# Tuning an antibody Fv against a Nocardia nuclear transport factor 2 family protein

The surface this Fv covered on its target, a nuclear transport factor 2 family protein from Nocardia, had two parts. VL lay mostly against the N-terminal segment and the adjoining helix, while VH lay mostly across neighboring strands and loops bearing several acidic side chains.

Target sequence: MRTISPVLTAWRTGGTDALAATVADSVVFSSPVTDYRGREAALHILATIGEVIEDPTLIEQQKSETTTFSRFVASLGGEELHGILHEERDPTGRLVHITLFLRPFAVLRTAIAAMRTRLERSLPPARPE

Starting Fv: VH: QVQLQESGPGLVKPSETLSLTCTVSGFKVGDHALHWVRQAPGKGLEWLGVIYPGETTYYNTPFTSRLTISVDTSKNQFSLKLSSVTAADTAVYYCAREKRDAFLHWGQGTLVTVSS VL: EIVLTQSPDFQSVTPKEKVTITCRASQSVDIFLHWYQQKPDQSPKLLIKHISTLESGIPSRFSGSGSGTDFTLTINSLEAEDAATYYCQQALGVLRTFGQGTKLEIK

The predicted pose of the binder on its target:
């Protein structure tokens, strides 16, 4: 049985193992800011978003054989955040493209700042050539 | 420690408005999804509605015309108002805090009786 | 609206027995199915979230299983303190529903 939204489920449960099993090696995650290409980059960014947004909950969903649109509500620091996830699958059922839309802009700016802070803490030390 | 406590009148006359307050401690009322649930004597749990951070509300379908859930961040409280009550609204009313999709913290409940 | 139907409505049970309670959803709720316990004159208490994840402090004799539309709460060796009413709850979206409840009593 296919989950209603692997990304939304990962955010709601706090675990990414099921999402990782569903994502293609060549996946692209299109965030509100930029694209992240490849399994490792996409999963890392998606997991970090799950740490930033709070209580994401499905409002409504539209789906076909290969695509799912999920509209959801969430929050950040007591501020309401609305989003849409577009999840596209290949013929084997693996996620190949994930697009996240978020509003309102003021809250999105806060989310981007929180993301930057977390990603900077996870950077490895520079190494000499 | 997280605590929730319901308060309000135990008796409400038919056709009037039932008004309850949930006072919370151990967290800020504006930071979490907060729910009201009721239970008529001898019956099961009935979900009434939710208020999200940012104050967006969603109500169970039978209650959409009668129910209002609101927050007062300055008092760390959230409230329920149910208008035009009848004897069918007699129940124990619970407030609850959502954590990771589930209702982890519940108030003790308060009985409200609708009677002439 | 997603309707949850529990079975049985009532069961008289003997300590140490294995008890199984079922919950059936009118449409798939994916993994978003929780179980609560309510003892007489008490508030509900979260037992299990997301089908099978045991909440902290809940005895290991409780377990949950199922998928999609069919779910089961199991009490492996019933203790007298487990006499209570048990509710499933779906949390697929913003609107929640509870099952009608299953009351367990000690024989």

All structures and effects on binding came from computation, with nothing measured at the bench. Binder residues are labeled VH or VL and numbered sequentially along each chain. Each variant was compared with the parent sequence, meaning the best design up to that point.

## VL Asp30Asn

In CDR-L1, VL Asp30 rested against target Thr3 and hydrogen-bonded to the backbone of target Ile4. Swapping it for asparagine was predicted to weaken binding, so aspartate stayed. The variant could not be placed reliably on the target. Since the two side chains are similar in size, the negative charge may have mattered.

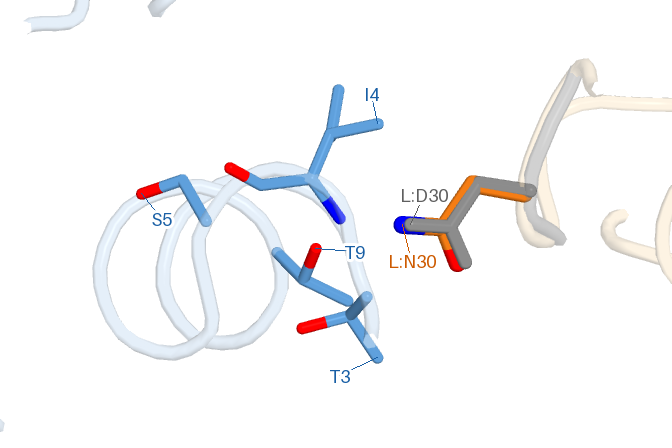
VL Asp30Asn laid onto the parent's pose, with the old side chain in gray, the new one in orange, and target Thr3, Ile4, Ser5 and Thr9 in blue. The close-ups each come from a single predicted structure, whose polar contacts are dashed; the description keeps to bonds found in a majority of the models.

## VL Phe32Gln

The ring of VL Phe32 lay against target Ile4, Thr9 and Arg12. Predicted binding diminished with glutamine, and the swap was dropped. No trustworthy binding geometry emerged, but a flexible amide would plausibly cover this patch less well than a broad, nonpolar ring.

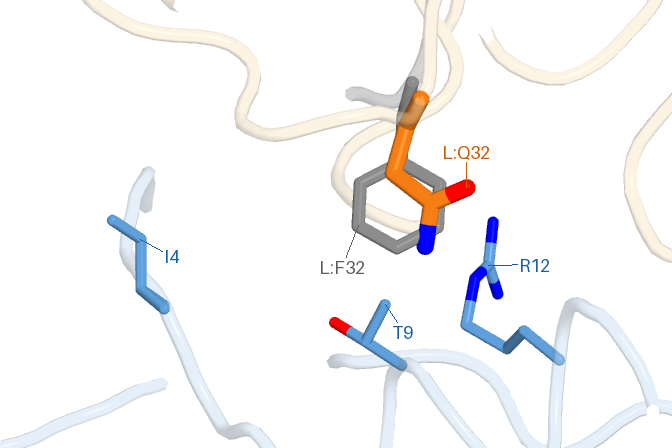
VL Phe32Gln beside target Ile4, Thr9 and Arg12.

## VH Tyr52Phe

VH Tyr52, in CDR-H2, contacted target Thr57 and Val73 and hydrogen-bonded to the threonine. Removing its hydroxyl was predicted to strengthen binding, and this variant became the parent sequence.

Phenylalanine lost the hydrogen bond but kept both packing partners, while VH Tyr58 and VL Val94 gained contact with target Ile59. The ring was apparently the useful part, and shedding the hydroxyl may have let the Fv settle better against the strands.

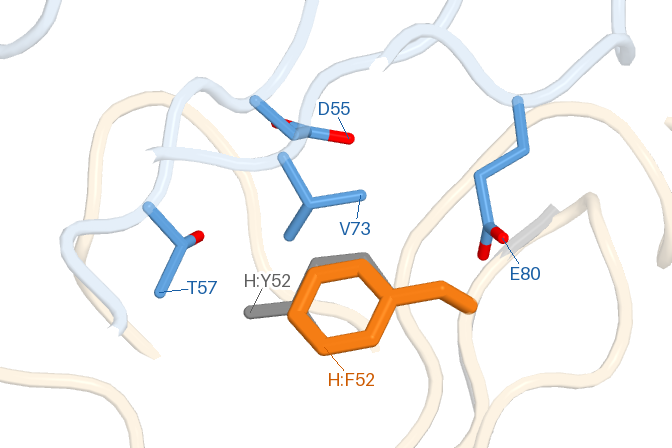
VH Tyr52Phe among target Asp55, Thr57, Val73 and Glu80.

## VL Leu92Asp

In CDR-L3, VL Leu92 leaned on target Ile4 while its backbone hydrogen-bonded to target Arg12. Aspartate was predicted to weaken binding sharply and was not kept. The modelled arrangement was too uncertain to read, though putting a charge against isoleucine would likely carry a desolvation cost.

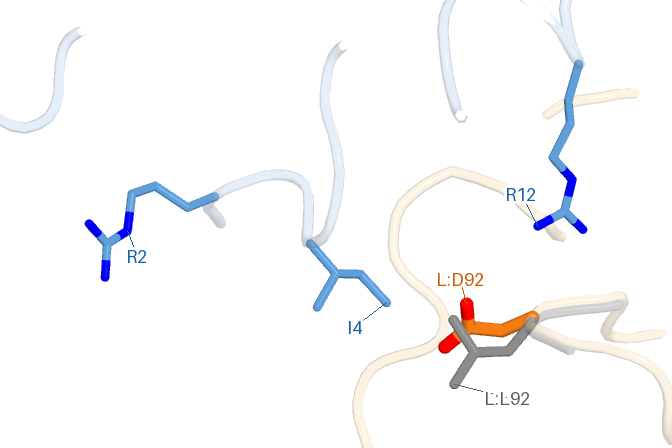
VL Leu92Asp with target Arg2, Ile4 and Arg12.

## VL Asp30Tyr

In the parent sequence, VL Asp30 still hydrogen-bonded to the backbone of target Ile4. With tyrosine there, predicted binding diminished greatly, and aspartate was retained. The model offered no dependable placement. Like asparagine, tyrosine removed the charge, and its bulk may have added a further penalty.

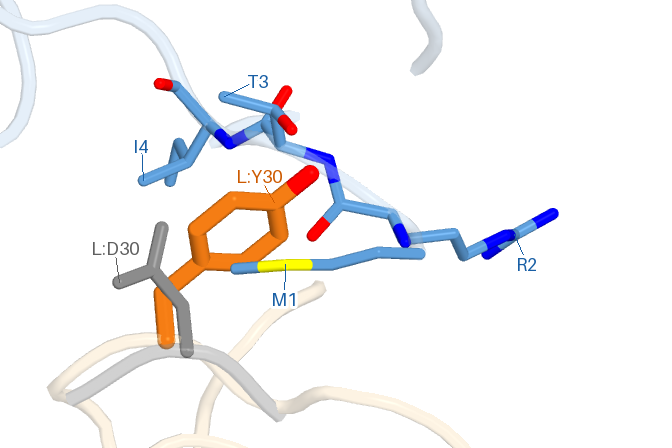
VL Asp30Tyr superimposed on the parent's pose, near target Met1, Arg2, Thr3 and Ile4.

## VH His32Tyr

VH His32 in CDR-H1 only grazed target Asp55. Tyrosine left predicted binding essentially unchanged, so the parent sequence stood. The new ring made the same glancing contact, suggesting that its extra size found little to engage.

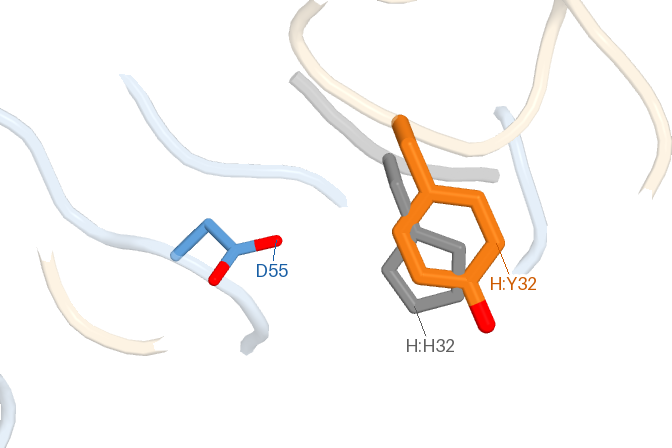
VH His32Tyr next to target Asp55.

## VL Leu92Ile

This swap replaced VL Leu92, which touched target Ile4 and bonded through its backbone to target Arg12, with its isomer. No appreciable change in binding was predicted, and leucine remained. Isoleucine preserved both interactions, consistent with a site more sensitive to nonpolar character than to branching.

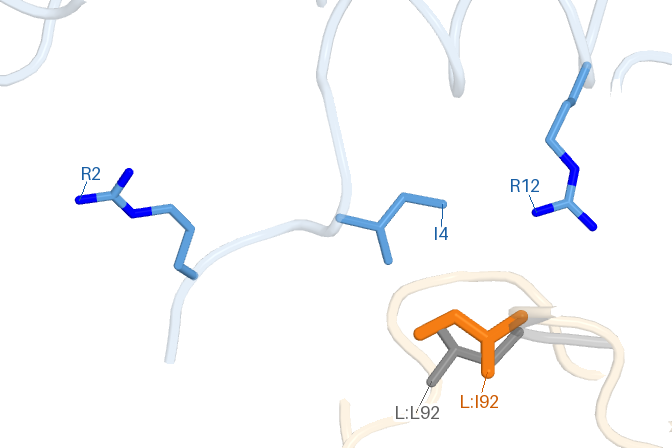
VL Leu92Ile alongside target Arg2, Ile4 and Arg12.

## VH Pro53Gly

VH Pro53 sat in CDR-H2 against target Ser75 and Gly78. Glycine was predicted to boost binding substantially and was carried into the parent sequence.

A backbone hydrogen bond to target Ser75 replaced the proline's packing, and VH Glu98 came to rest against target Asp55. Proline restricts the backbone and lacks an amide hydrogen, whereas glycine allows many conformations. That freedom probably helped the loop fit the target.

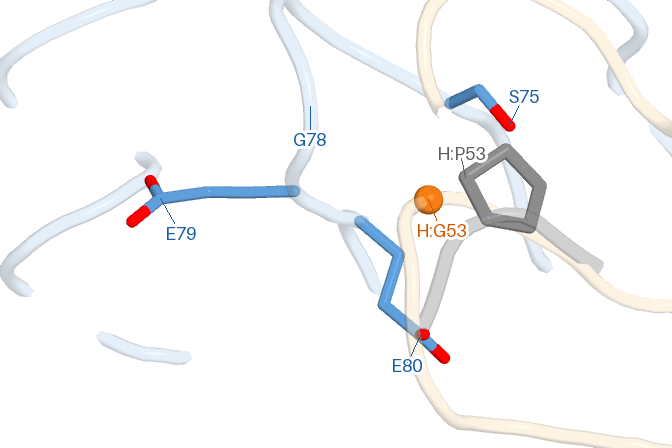
VH Pro53Gly facing target Ser75, Gly78, Glu79 and Glu80.

## VL Phe32Glu

Here an acid replaced VL Phe32, the ring spanning target Ile4, Thr9 and Arg12. Binding was predicted to weaken markedly, so phenylalanine stayed.

Glutamate formed a salt bridge with target Arg12, but the ring's packing vanished, as did the backbone hydrogen bond from VL Leu92 to that arginine. Together with the glutamine variant, this suggested that nonpolar coverage was worth more here than a charge pair.

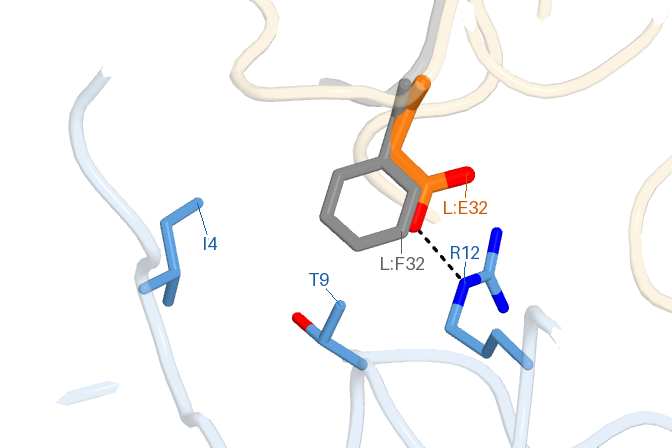
VL Phe32Glu with target Ile4, Thr9 and Arg12.

## VH Asp101Tyr

VH Asp101 in CDR-H3 lay against target Arg12 and formed a salt bridge with it. Tyrosine was predicted to diminish binding severely and was discarded. The complex was too uncertain for contacts to be assigned, but replacing the arginine's compact charge partner with a large neutral ring was a likely cause.

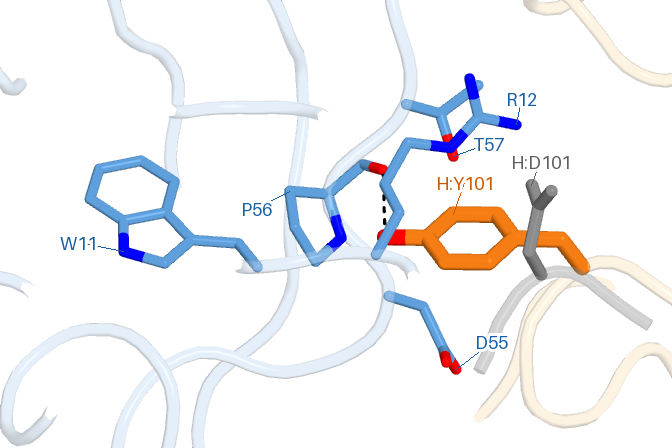
VH Asp101Tyr amid target Trp11, Arg12, Asp55, Pro56 and Thr57.

## VL Ile31Asn

VL Ile31 met the target helix at Thr9. The asparagine swap weakened predicted binding and was set aside. The new residue merely brushed target Met1 and Thr9, so the loss probably reflected a small hydrophobic contact given up with no hydrogen bond in return.

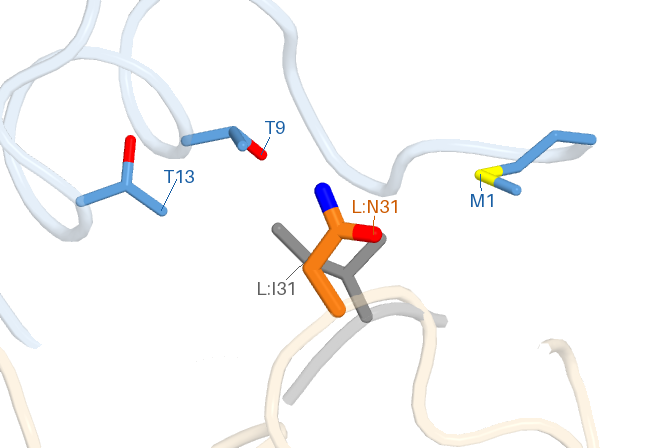
VL Ile31Asn near target Met1, Thr9 and Thr13.

## VH Gly54Arg

VH Gly54 in CDR-H2 made only faint contact with target Gly78 and Glu80. Arginine was predicted to strengthen binding, and it joined the parent sequence.

It lay along target Glu79, formed a salt bridge with it, and hydrogen-bonded through its backbone to target Glu80. VH Phe52 gained packing against target Ala74, and VH Thr56 against target Glu80. Backbone hydrogen bonds from VH Gly53 to target Ser75 and from VH Thr56 to target Glu80 were lost. The new charge pair and closer packing presumably outweighed those losses.

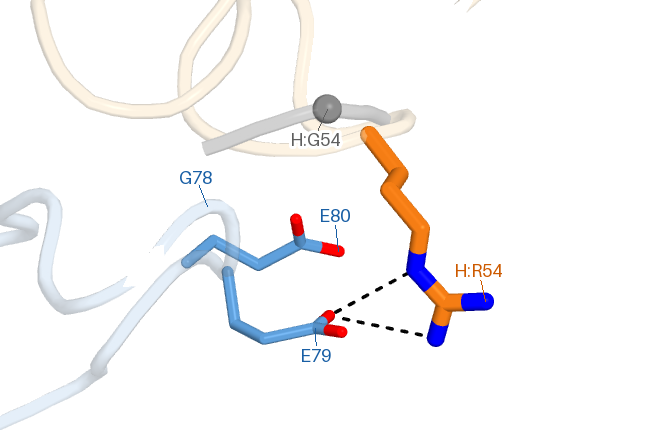
VH Gly54Arg beside target Gly78, Glu79 and Glu80.

## VH Gly53Leu

By this point, VH Gly53 only skimmed target Ser75, Gly78, Glu79 and Glu80. Leucine caused a large drop in predicted binding, and glycine was kept.

Leucine did pack against target Ser75, Glu79 and Glu80, and VH Arg54 and Thr56 gained hydrogen bonds. However, VH His32 lost contact with target Glu54, and VH Ala33 lost its packing and backbone hydrogen bond to target Asp55. The added bulk may have levered CDR-H1 away. Since proline also fared much worse than glycine, this position seemed to need a small, flexible residue.

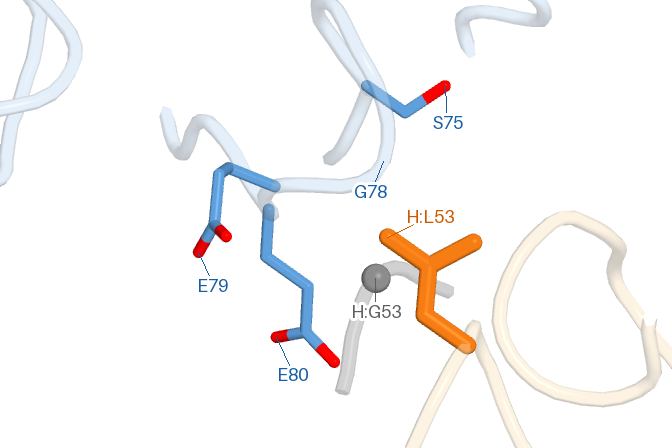
VH Gly53Leu with target Ser75, Gly78, Glu79 and Glu80.

## VL Leu92Phe

In this parent sequence, VL Leu92 engaged the target through its backbone hydrogen bond to Arg12. Predicted binding held about level with phenylalanine, which was not adopted. The ring reached target Arg2, Thr3, Ile4 and Leu58, and the bond survived. The contacts did not explain why this extra packing brought no gain.

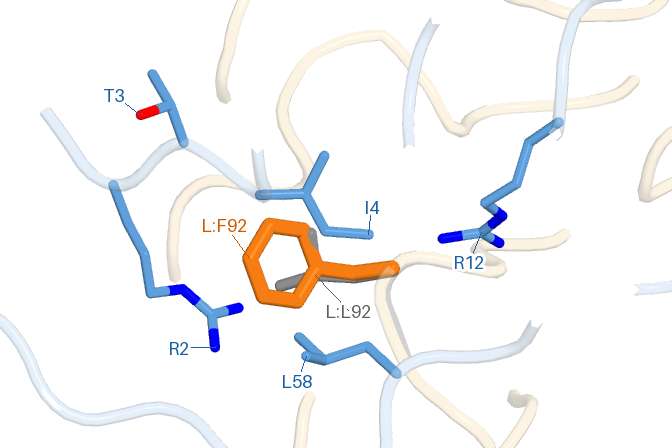
VL Leu92Phe among target Arg2, Thr3, Ile4, Arg12 and Leu58.

## VL Gln27Val

VL Gln27 in CDR-L1 scarcely reached target Met1. Valine made little difference to predicted binding, leaving the parent sequence as it was. It had no consistent contact with the target, so this position probably contributed little with either residue.

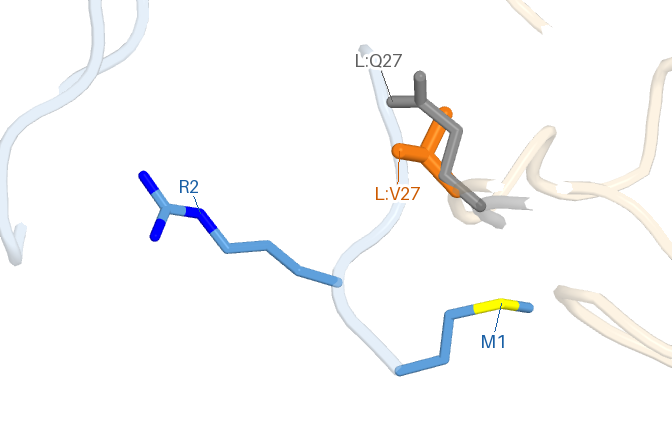
VL Gln27Val near target Met1 and Arg2.

## VH Glu98Gly

VH Glu98 in CDR-H3 pressed against target Asp55, bringing like charges close together. The swap to glycine was predicted to be roughly neutral for binding and was not carried forward. Glycine hardly contacted that aspartate, while VH Arg100 gained packing on target Arg12 and Thr13. Those contacts and reduced repulsion may have offset the lost packing.

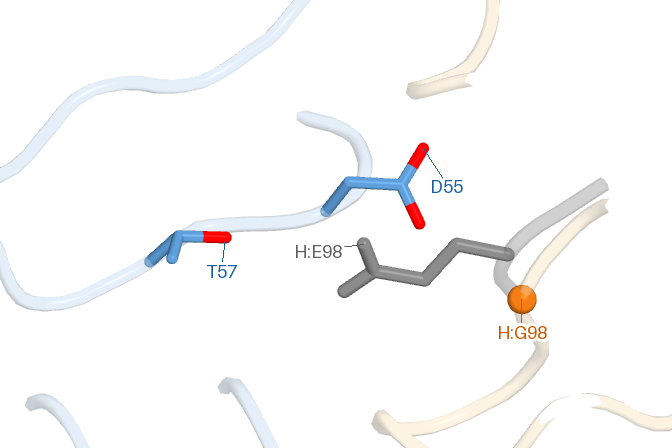
VH Glu98Gly beside target Asp55 and Thr57.

## VL Ser28Tyr

VL Ser28 in CDR-L1 had no lasting contact with the target. With tyrosine, binding was predicted to stay much the same, so serine remained. Tyrosine rested on target Met1 and hydrogen-bonded to the backbone of target Arg2. Chain ends are often mobile, which may have limited the value of these contacts.

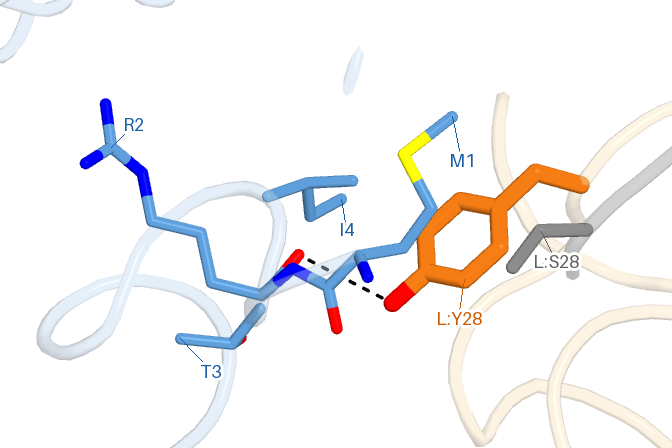
VL Ser28Tyr with target Met1, Arg2, Thr3 and Ile4.

## The resulting Fv and what the predictions favor

The best design combined VH Tyr52Phe, Pro53Gly and Gly54Arg, all in CDR-H2, and was predicted to bind far more strongly than the starting Fv.

Final Fv: VH: QVQLQESGPGLVKPSETLSLTCTVSGFKVGDHALHWVRQAPGKGLEWLGVIFGRETTYYNTPFTSRLTISVDTSKNQFSLKLSSVTAADTAVYYCAREKRDAFLHWGQGTLVTVSS VL: EIVLTQSPDFQSVTPKEKVTITCRASQSVDIFLHWYQQKPDQSPKLLIKHISTLESGIPSRFSGSGSGTDFTLTINSLEAEDAATYYCQQALGVLRTFGQGTKLEIK

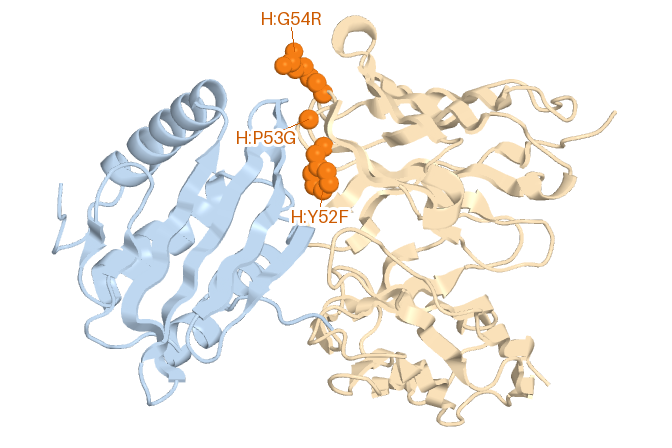
The whole final complex, with the target in pale blue, the Fv in pale orange, and the swaps VH Tyr52Phe, Pro53Gly and Gly54Arg as orange spheres.

Against the target's strands, the predictions favor phenylalanine at VH 52 over target Thr57, Val73 and Ala74, flexible glycine at VH 53, and arginine at VH 54 to pair with target Glu79. VH Ala33 and VL Val94 supplied backbone hydrogen bonds to target Asp55 and Leu58, respectively, though neither was varied.

On the helix side, they favor surrounding target Arg12 with an acid at VH 101, an aromatic ring at VL 32, and backbone hydrogen bonds from VL 91 and 92. They also favor aspartate at VL 30 and nonpolar side chains at VL 31 and 92, with leucine, isoleucine and phenylalanine about equal at the latter.

The predictions argue against proline or bulk at VH 53, polar replacements at VL 31, 32 and 92, and giving up either VL Asp30 or VH Asp101. Extra contacts with the target's extreme N-terminus offered no clear predicted benefit.